Redesigning a minibinder against a Paenibacillus acyl carrier protein

The starting design is a 92-residue helical minibinder that lays its third helix along a Paenibacillus acyl carrier protein, with some help from its second helix. Nothing here comes from a binding experiment: all structures and effects are computed.

Target sequence: MDRVQILDVIRDIVAYELKLVAHPQEIQEESDLLADYSIDSIKIIQLIVEIETAFDFEIDTAMLSTETITRISELITYVGRQLLHADGD

Starting binder: SNEHREILIEQIEKLRDIARRTTNPEIKRKLNRAIKVISVVLRVFGFDFDDDDFDDDDEDDAELLRWARRNSKKVYRYAPRLFFPIILKLIQ

Computed backbone of the complex, before any changes:
């Protein structure tokens, strides 16, 4: 998956599962869920669980920072790295 | 495992203590919501857990608790290392 495809999945999660925004398109690559939308700790956990479900991988929580999860550009990069390792081509 | 359950119960009791002591109503509400989520997950797995302090029917919580039931396996698996550290970090 490329970055735009990953972003679109994250947009759907943030808008429809977490209900942080009314429309998925409000979420951009430069968005910060903490600074821009005041995401709380429970919704951060929901986000992690929904990402694992949508992309079918396990997140290494020992290596994960809050910034990596709440800054959309960093989250896309992290997901992209995980998908490359999972494919093992 | 029994160790995993004991960690969850211990962490819930720590969150309860913080919630009782805080005077900030928003922090108290956030902590109580977190405790409700884990309590629901523990009940799904058949663990006996005393939750007699969780008697309100906040409408905003209903959808969250339905989500927690749907995702109980993942929340249970990850909660000791993920859920509690993030909660404790963000309420400071």

The binder's L64, W67, L82, F83 and I86 cover a largely hydrophobic stretch of the target, including I42, I45, I48 and V49. Around it, binder R33, E63 and R77 form salt bridges with target D40, K19 and E58, respectively. Each variant is built on the working design, the best so far, and compared with it. Mutations always refer to the binder.

The first variant is Y78N/L82I, in the third helix. Y78 rests against target E52, and L82 against target I45, I48 and T61. The pair is predicted to be unfavorable and is dropped. The complex cannot be modelled reliably, so there are no new contacts to read. Asparagine may be too short to replace the tyrosine, but the two mutations cannot be separated.

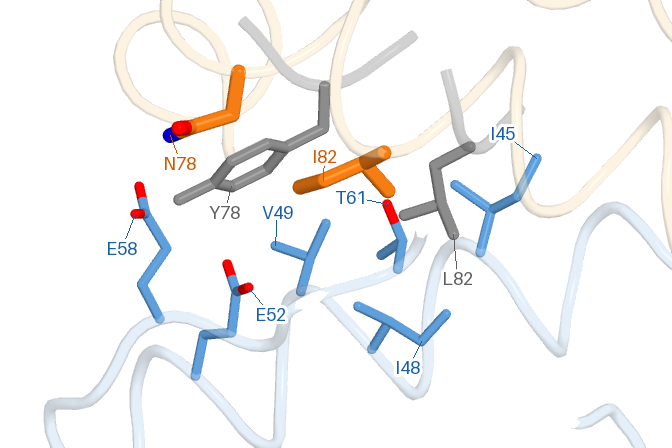
L82I and Y78N near target I45, I48, E52 and T61, with old side chains gray, new ones orange and target residues blue. These views use one predicted model apiece and draw its polar contacts as dashes; the text follows the consensus of the predictions, so the two can differ.

E63L/R70K/K74Y changes E63, the partner of target K19; R70, which grazes target E17; and K74, which lies against target V49 and hydrogen-bonds to T53. Predicted binding deteriorates sharply, with no dependable placement, and the starting design stays. Losing the charge at 74, near an acidic part of the target, is one possible cause.

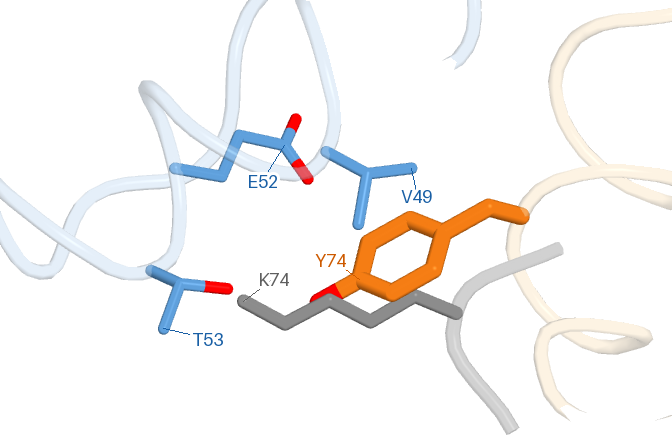
K74Y beside target V49, E52 and T53.

A79I/R81K alters A79, which has no lasting target contact, and R81, which only brushes target T61. The prediction is that this leaves the binder holding more tightly, and it becomes the working design. K81 settles against T61, and binder R77 gains a salt bridge with target E52. I79 still makes no regular contact, so any contribution is probably indirect.

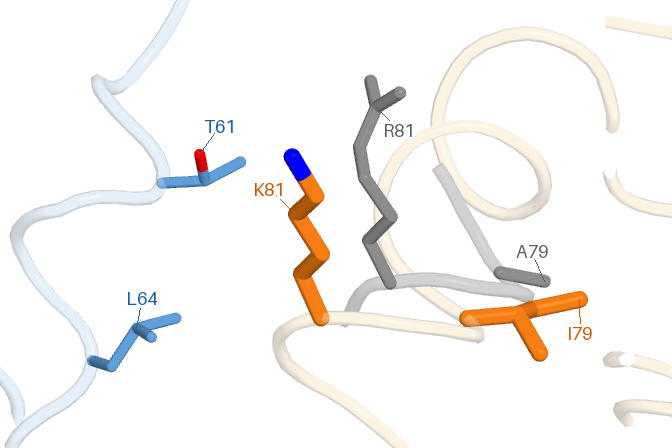
R81K and A79I with target T61 and L64.

R77Y/L82M replaces R77, now paired with target E52 and E58, and L82, which touches target I48. In this variant the modelled interaction weakens, so neither is kept. M82 reaches target I48, T61 and L64, but Y77 has no stable partner. The extra packing apparently does not repay the lost salt bridges.

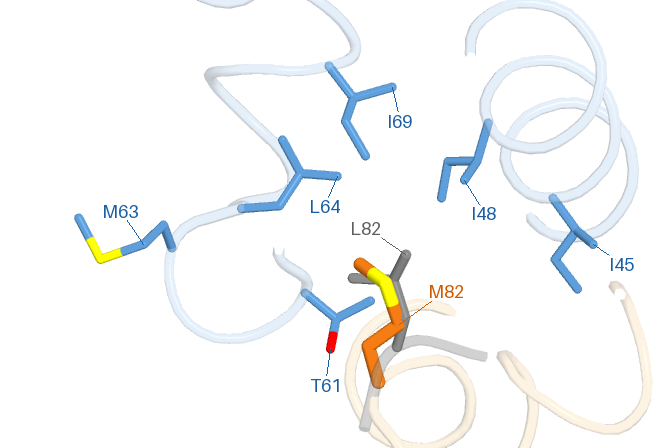
L82M among target I48, T61 and L64.

In W67N/L82V/I87N, the original W67 covers target Q46 and V49 and hydrogen-bonds to E50, L82 meets target I48, and I87 skims target S41. The set is predicted to be strongly unfavorable and is discarded, with no trustworthy model of the complex. All three remove hydrophobic surface, and the tryptophan is plausibly the largest loss.

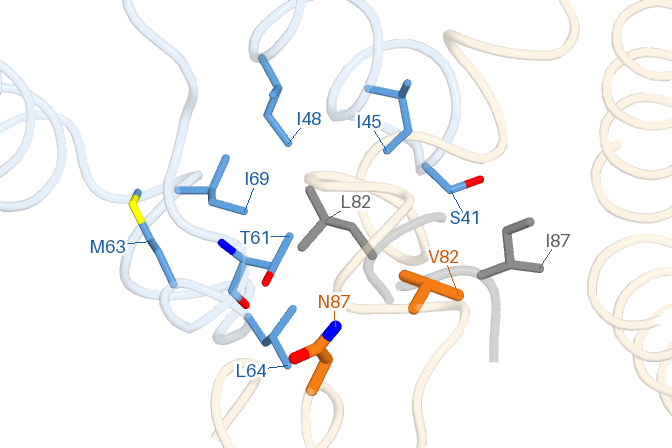
L82V and I87N near target S41, I45 and I48, with the variant laid onto the earlier design's pose.

K74D/K89Q swaps two lysines: K74, next to target V49 and T53, and K89, against target T66. Computed binding falls far below that of the working design, which stays. No convincing arrangement emerges, but an aspartate near target E50 and E52 would likely be repelled.

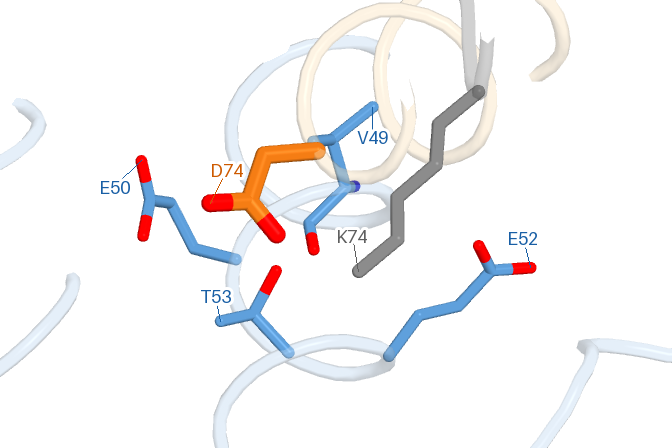
K74D near target E50, E52 and T53, with the variant laid onto the earlier design's pose.

R77Y/L82F again changes the arginine paired with target E52 and E58 and the leucine on I48. It is expected to leave the binder holding much less tightly and is dropped. The binder finds no reliable position. Since this differs from R77Y/L82M only at 82, phenylalanine fares worse than methionine there, perhaps because a rigid ring is harder to accommodate.

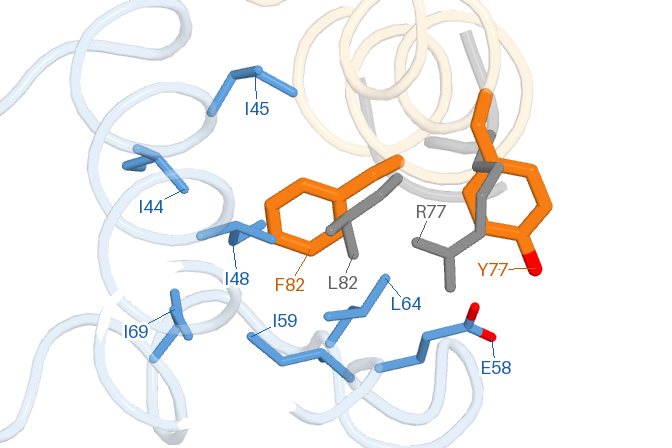
L82F and R77Y with target I45, I48 and E58.

F83Y/I87D changes F83, which sits on target I42 and I45, and I87, at the fringe of target S41. The predicted interaction is roughly preserved, and the working design is unchanged. Y83 only grazes S41, and D87 has no consistent contact. Elsewhere, binder V37 and I79 pick up target I42 and I45, while binder K74 trades target T53 for a salt bridge with E52. These adjustments may offset the losses.

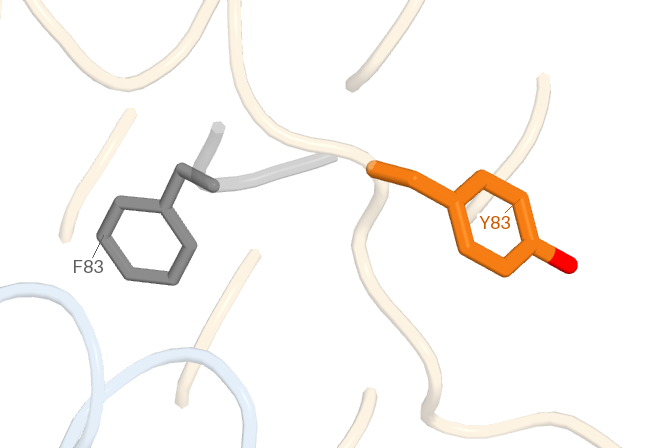
F83Y, with the old binder laid onto the new pose and no target residue close enough to draw.

K30N/E63R/Y78R spans both helices. K30 has no regular contact, and E63 pairs with target K19. Y78 lies across target I48, E52, I59 and T61, hydrogen-bonding to E52 and the I59 backbone. The combination is predicted to be favorable, and all three are carried forward. R78 keeps the backbone bond and forms salt bridges with target E52 and E58. R63 rests against K19, N30 brushes target I42, and binder R70 gains a salt bridge with target E17. More positive charge probably suits this acidic target, though no mutation can be credited alone.

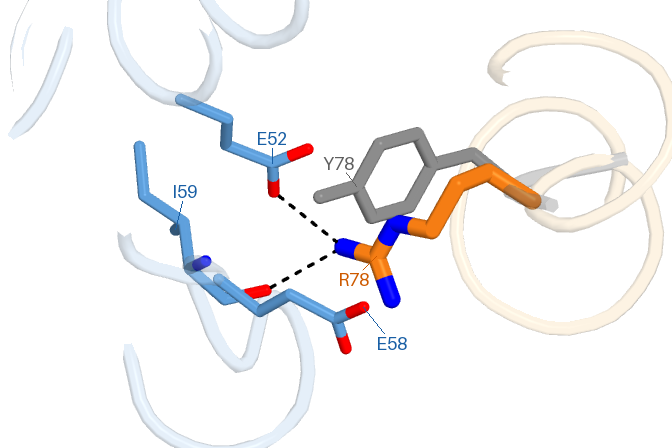
Y78R with target E52, E58 and I59, the old binder laid onto the new pose.

N71R/K74L/I86Q replaces N71, lightly touching target V49 and E50; K74, now paired with target E52; and I86, on target I45. Modelled binding deteriorates, and the variant is set aside. The binder shifts: R71 pairs with target E17 and E50, L74 meets T53, and Q86 moves to T61, A62 and the target's L64 backbone. Binder L82 also loses I45. New polar contacts seem a poor exchange for covering I45 and pairing with E52.

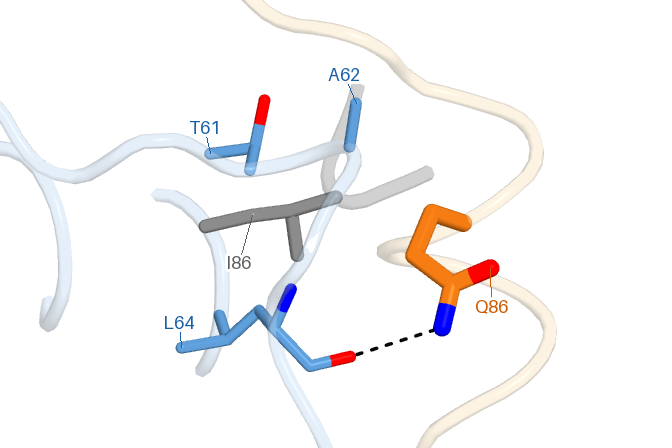
I86Q with target T61, A62 and L64, the old binder laid onto the new pose.

A34W/F83M/I87W changes A34, just within reach of target I42, and F83 and I87, both on target I45. The likely result, as computed, is a looser hold, so nothing is adopted. W34 covers target S41, I42 and I45 and hydrogen-bonds to S41. However, M83 hardly reaches I45, W87 has no lasting contact, and binder I86 loses I45 too. The added bulk may push the third helix off that residue.

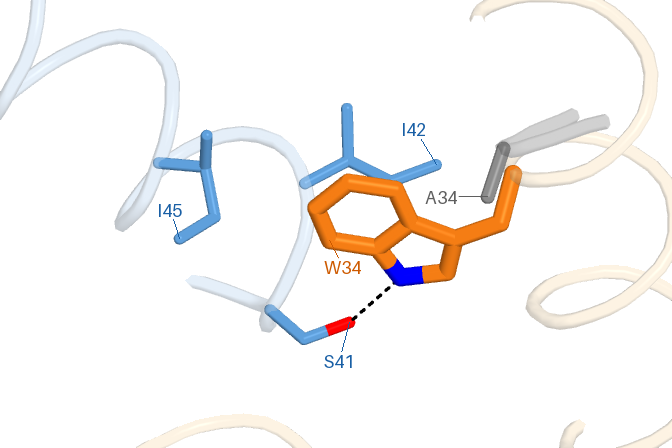
A34W against target S41, I42 and I45.

K74I/R78K alters K74, paired with target E52, and R78, which engages target E52, E58 and the I59 backbone. In this variant the predicted interaction is weaker, and both are dropped. K78 retains the salt bridges and backbone bond, while I74 rests on target V49. The missing charge at 74 is the clearest suspect, although lysine may also hydrogen-bond less well than arginine at 78.

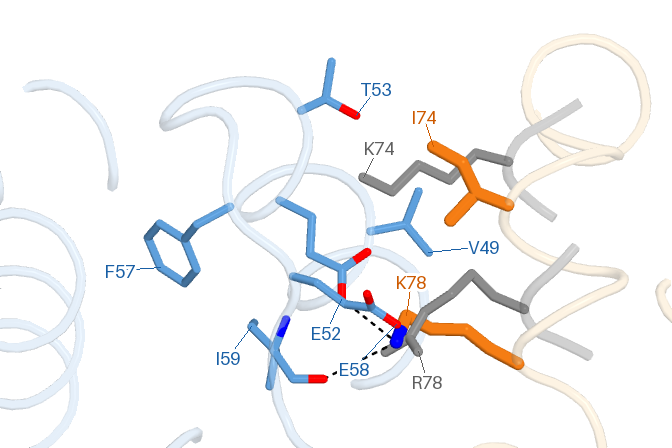
R78K and K74I near target V49, E52, E58 and I59.

R77Q/L82M replaces R77, paired with target E58, and L82, now on target I45 and I48. The pair is computed to be unfavorable and is not kept. Q77 finds no steady partner, and M82 touches I48 and T61 but leaves I45. As with tyrosine, a neutral residue at 77 seems unable to stand in for the salt bridge.

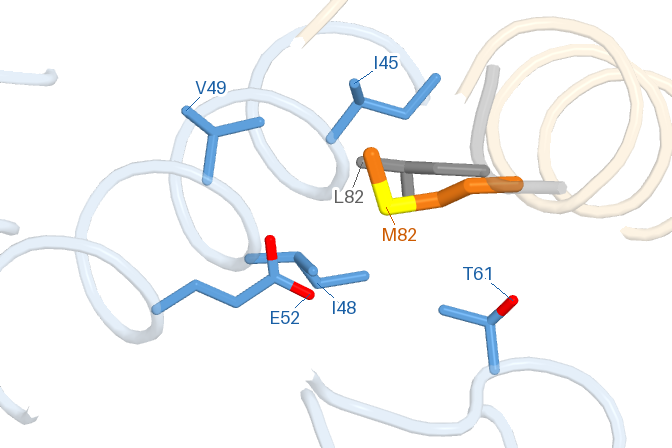
L82M near target I45, I48 and T61.

R33N/N71L/R77M changes R33 and R77, paired with target D40 and E58 respectively, and N71, at the edge of target V49 and E50. Predicted binding drops steeply, and the working design stands. N33 hydrogen-bonds to target S41 and touches I42, L71 skims V49, and M77 has no stable contact. Binder L64 also loses I42. Removing both positive charges probably costs more than the new contacts return.

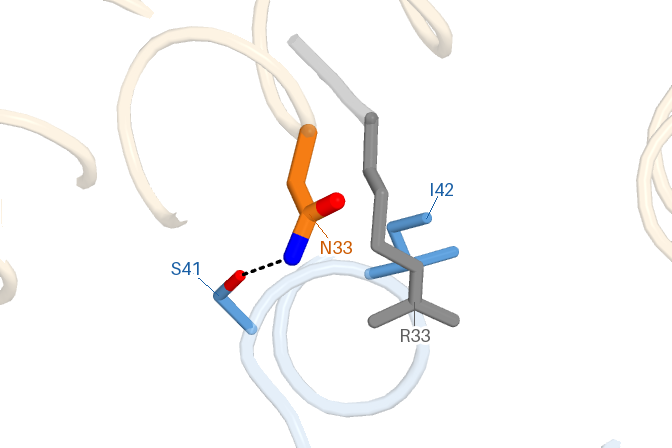
R33N with target S41 and I42, the old binder laid onto the new pose.

R33M/A34T/F83L involves R33, on target D40; A34, near target I42; and F83, on target I45. It is predicted to leave the binder holding far less tightly and is discarded. Without a credible model of the complex the cause is unclear, though it may involve the lost charge at 33 or threonine's weaker preference for helices.

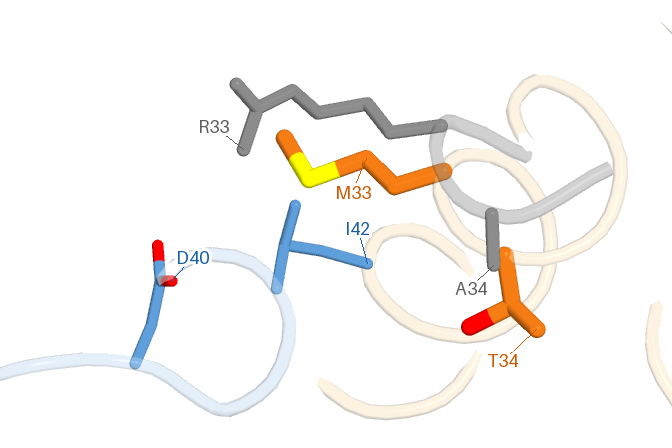
R33M and A34T near target D40 and I42, with the variant laid onto the earlier design's pose.

R33P/N71L/R77I returns to the arginines facing target D40 and E58 and the asparagine near V49 and E50. The computed interaction is greatly weakened, so this is dropped too. The binder cannot be placed with confidence. Besides the lost charges, proline lacks a backbone NH and could disrupt the second helix.

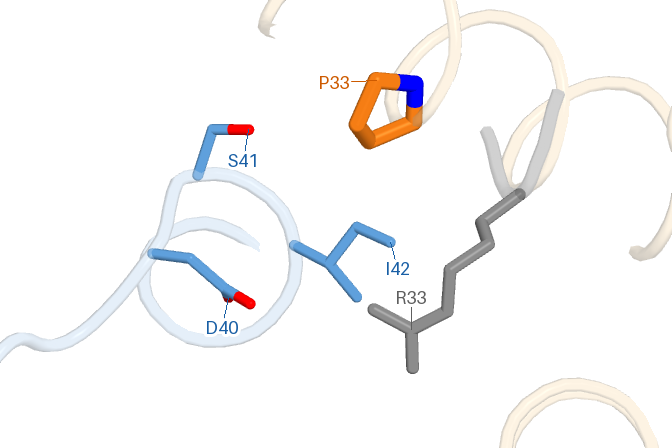
R33P near target D40, S41 and I42.

K74R/L82I/F83V changes K74, paired with target E52; L82, on target I45 and I48; and F83, on I45. The set is predicted to be strongly favorable and becomes the working design. R74 keeps E52 while lying against target V49 and hydrogen-bonding to T53. I82 touches I48 and T61, and V83 holds I45. Binder V75 gains V49, while binder R33 trades its D40 salt bridge for contact with I42. Arginine's reach and the compact hydrophobic residues may together allow a closer fit. L82I also appeared in the unfavorable first variant, so context matters.

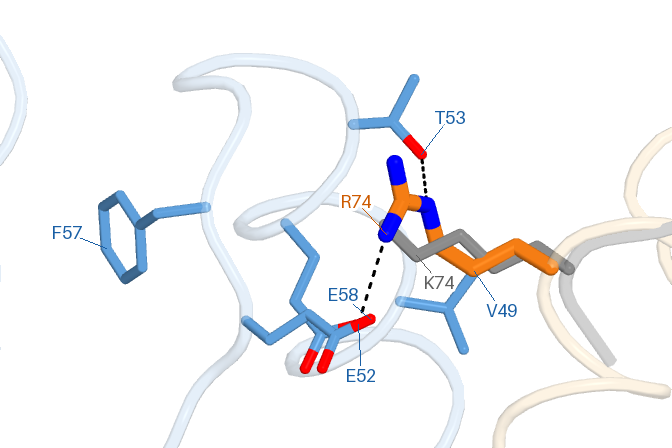
K74R with target V49, E52 and T53.

L31I/R78Y changes L31, which has no regular target contact, and R78, which engages target E52, E58 and the I59 backbone. Predicted binding declines, and neither is kept. I31 remains off the interface. Y78 hydrogen-bonds to E52 and the I59 backbone and spreads over target I45, I48, V49, T61 and L64, but the binder shifts. The salt bridges at 78 disappear, as does the one between binder R70 and target E17. Charge pairing here appears more valuable than broad packing.

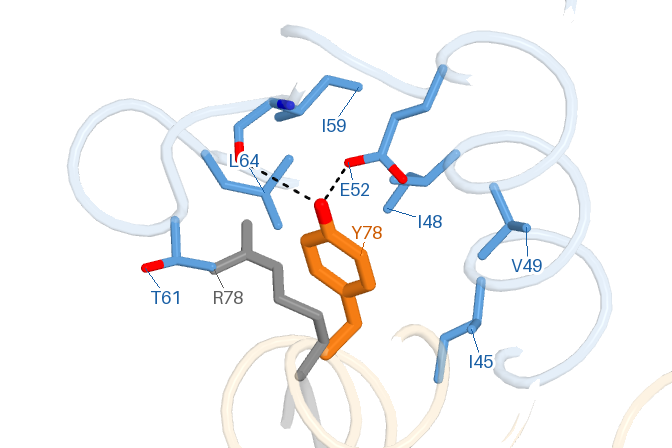
R78Y among target I45, I48, E52 and I59, the old binder laid onto the new pose.

The best design overall therefore carries K30N/E63R/K74R/Y78R/A79I/R81K/L82I/F83V. Its interface is confidently modelled, and its predicted binding is far better than the starting design's.

Final binder: SNEHREILIEQIEKLRDIARRTTNPEIKRNLNRAIKVISVVLRVFGFDFDDDDFDDDDEDDARLLRWARRNSKRVYRRIPKIVFPIILKLIQ

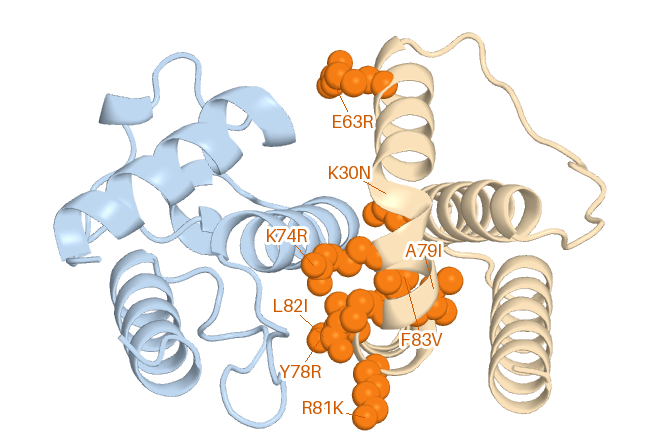
The final complex, with the target pale blue, the binder pale orange and side chains that differ from the start as orange spheres.

For this target, the predictions favor a hydrophobic center bordered by positive charge. Binder I82, V83, I86 and I87 cover the patch around target I45 and I48 with compact aliphatic side chains, while binder L64, W67 and V75 cover target I42, Q46 and V49. Along the acidic edge, arginines are favored at 74, 77 and 78, facing target E52 and E58, and binder R70 reaches target E17. Arginine also looks worth keeping at 33, although its salt bridge with D40 is not essential.

The predictions argue against neutral or acidic residues at 74, neutral ones at 77, phenylalanine at 82, proline in the second helix, and changes that pull the third helix off target I45. Because the mutations came in groups, most single-position preferences remain inferences.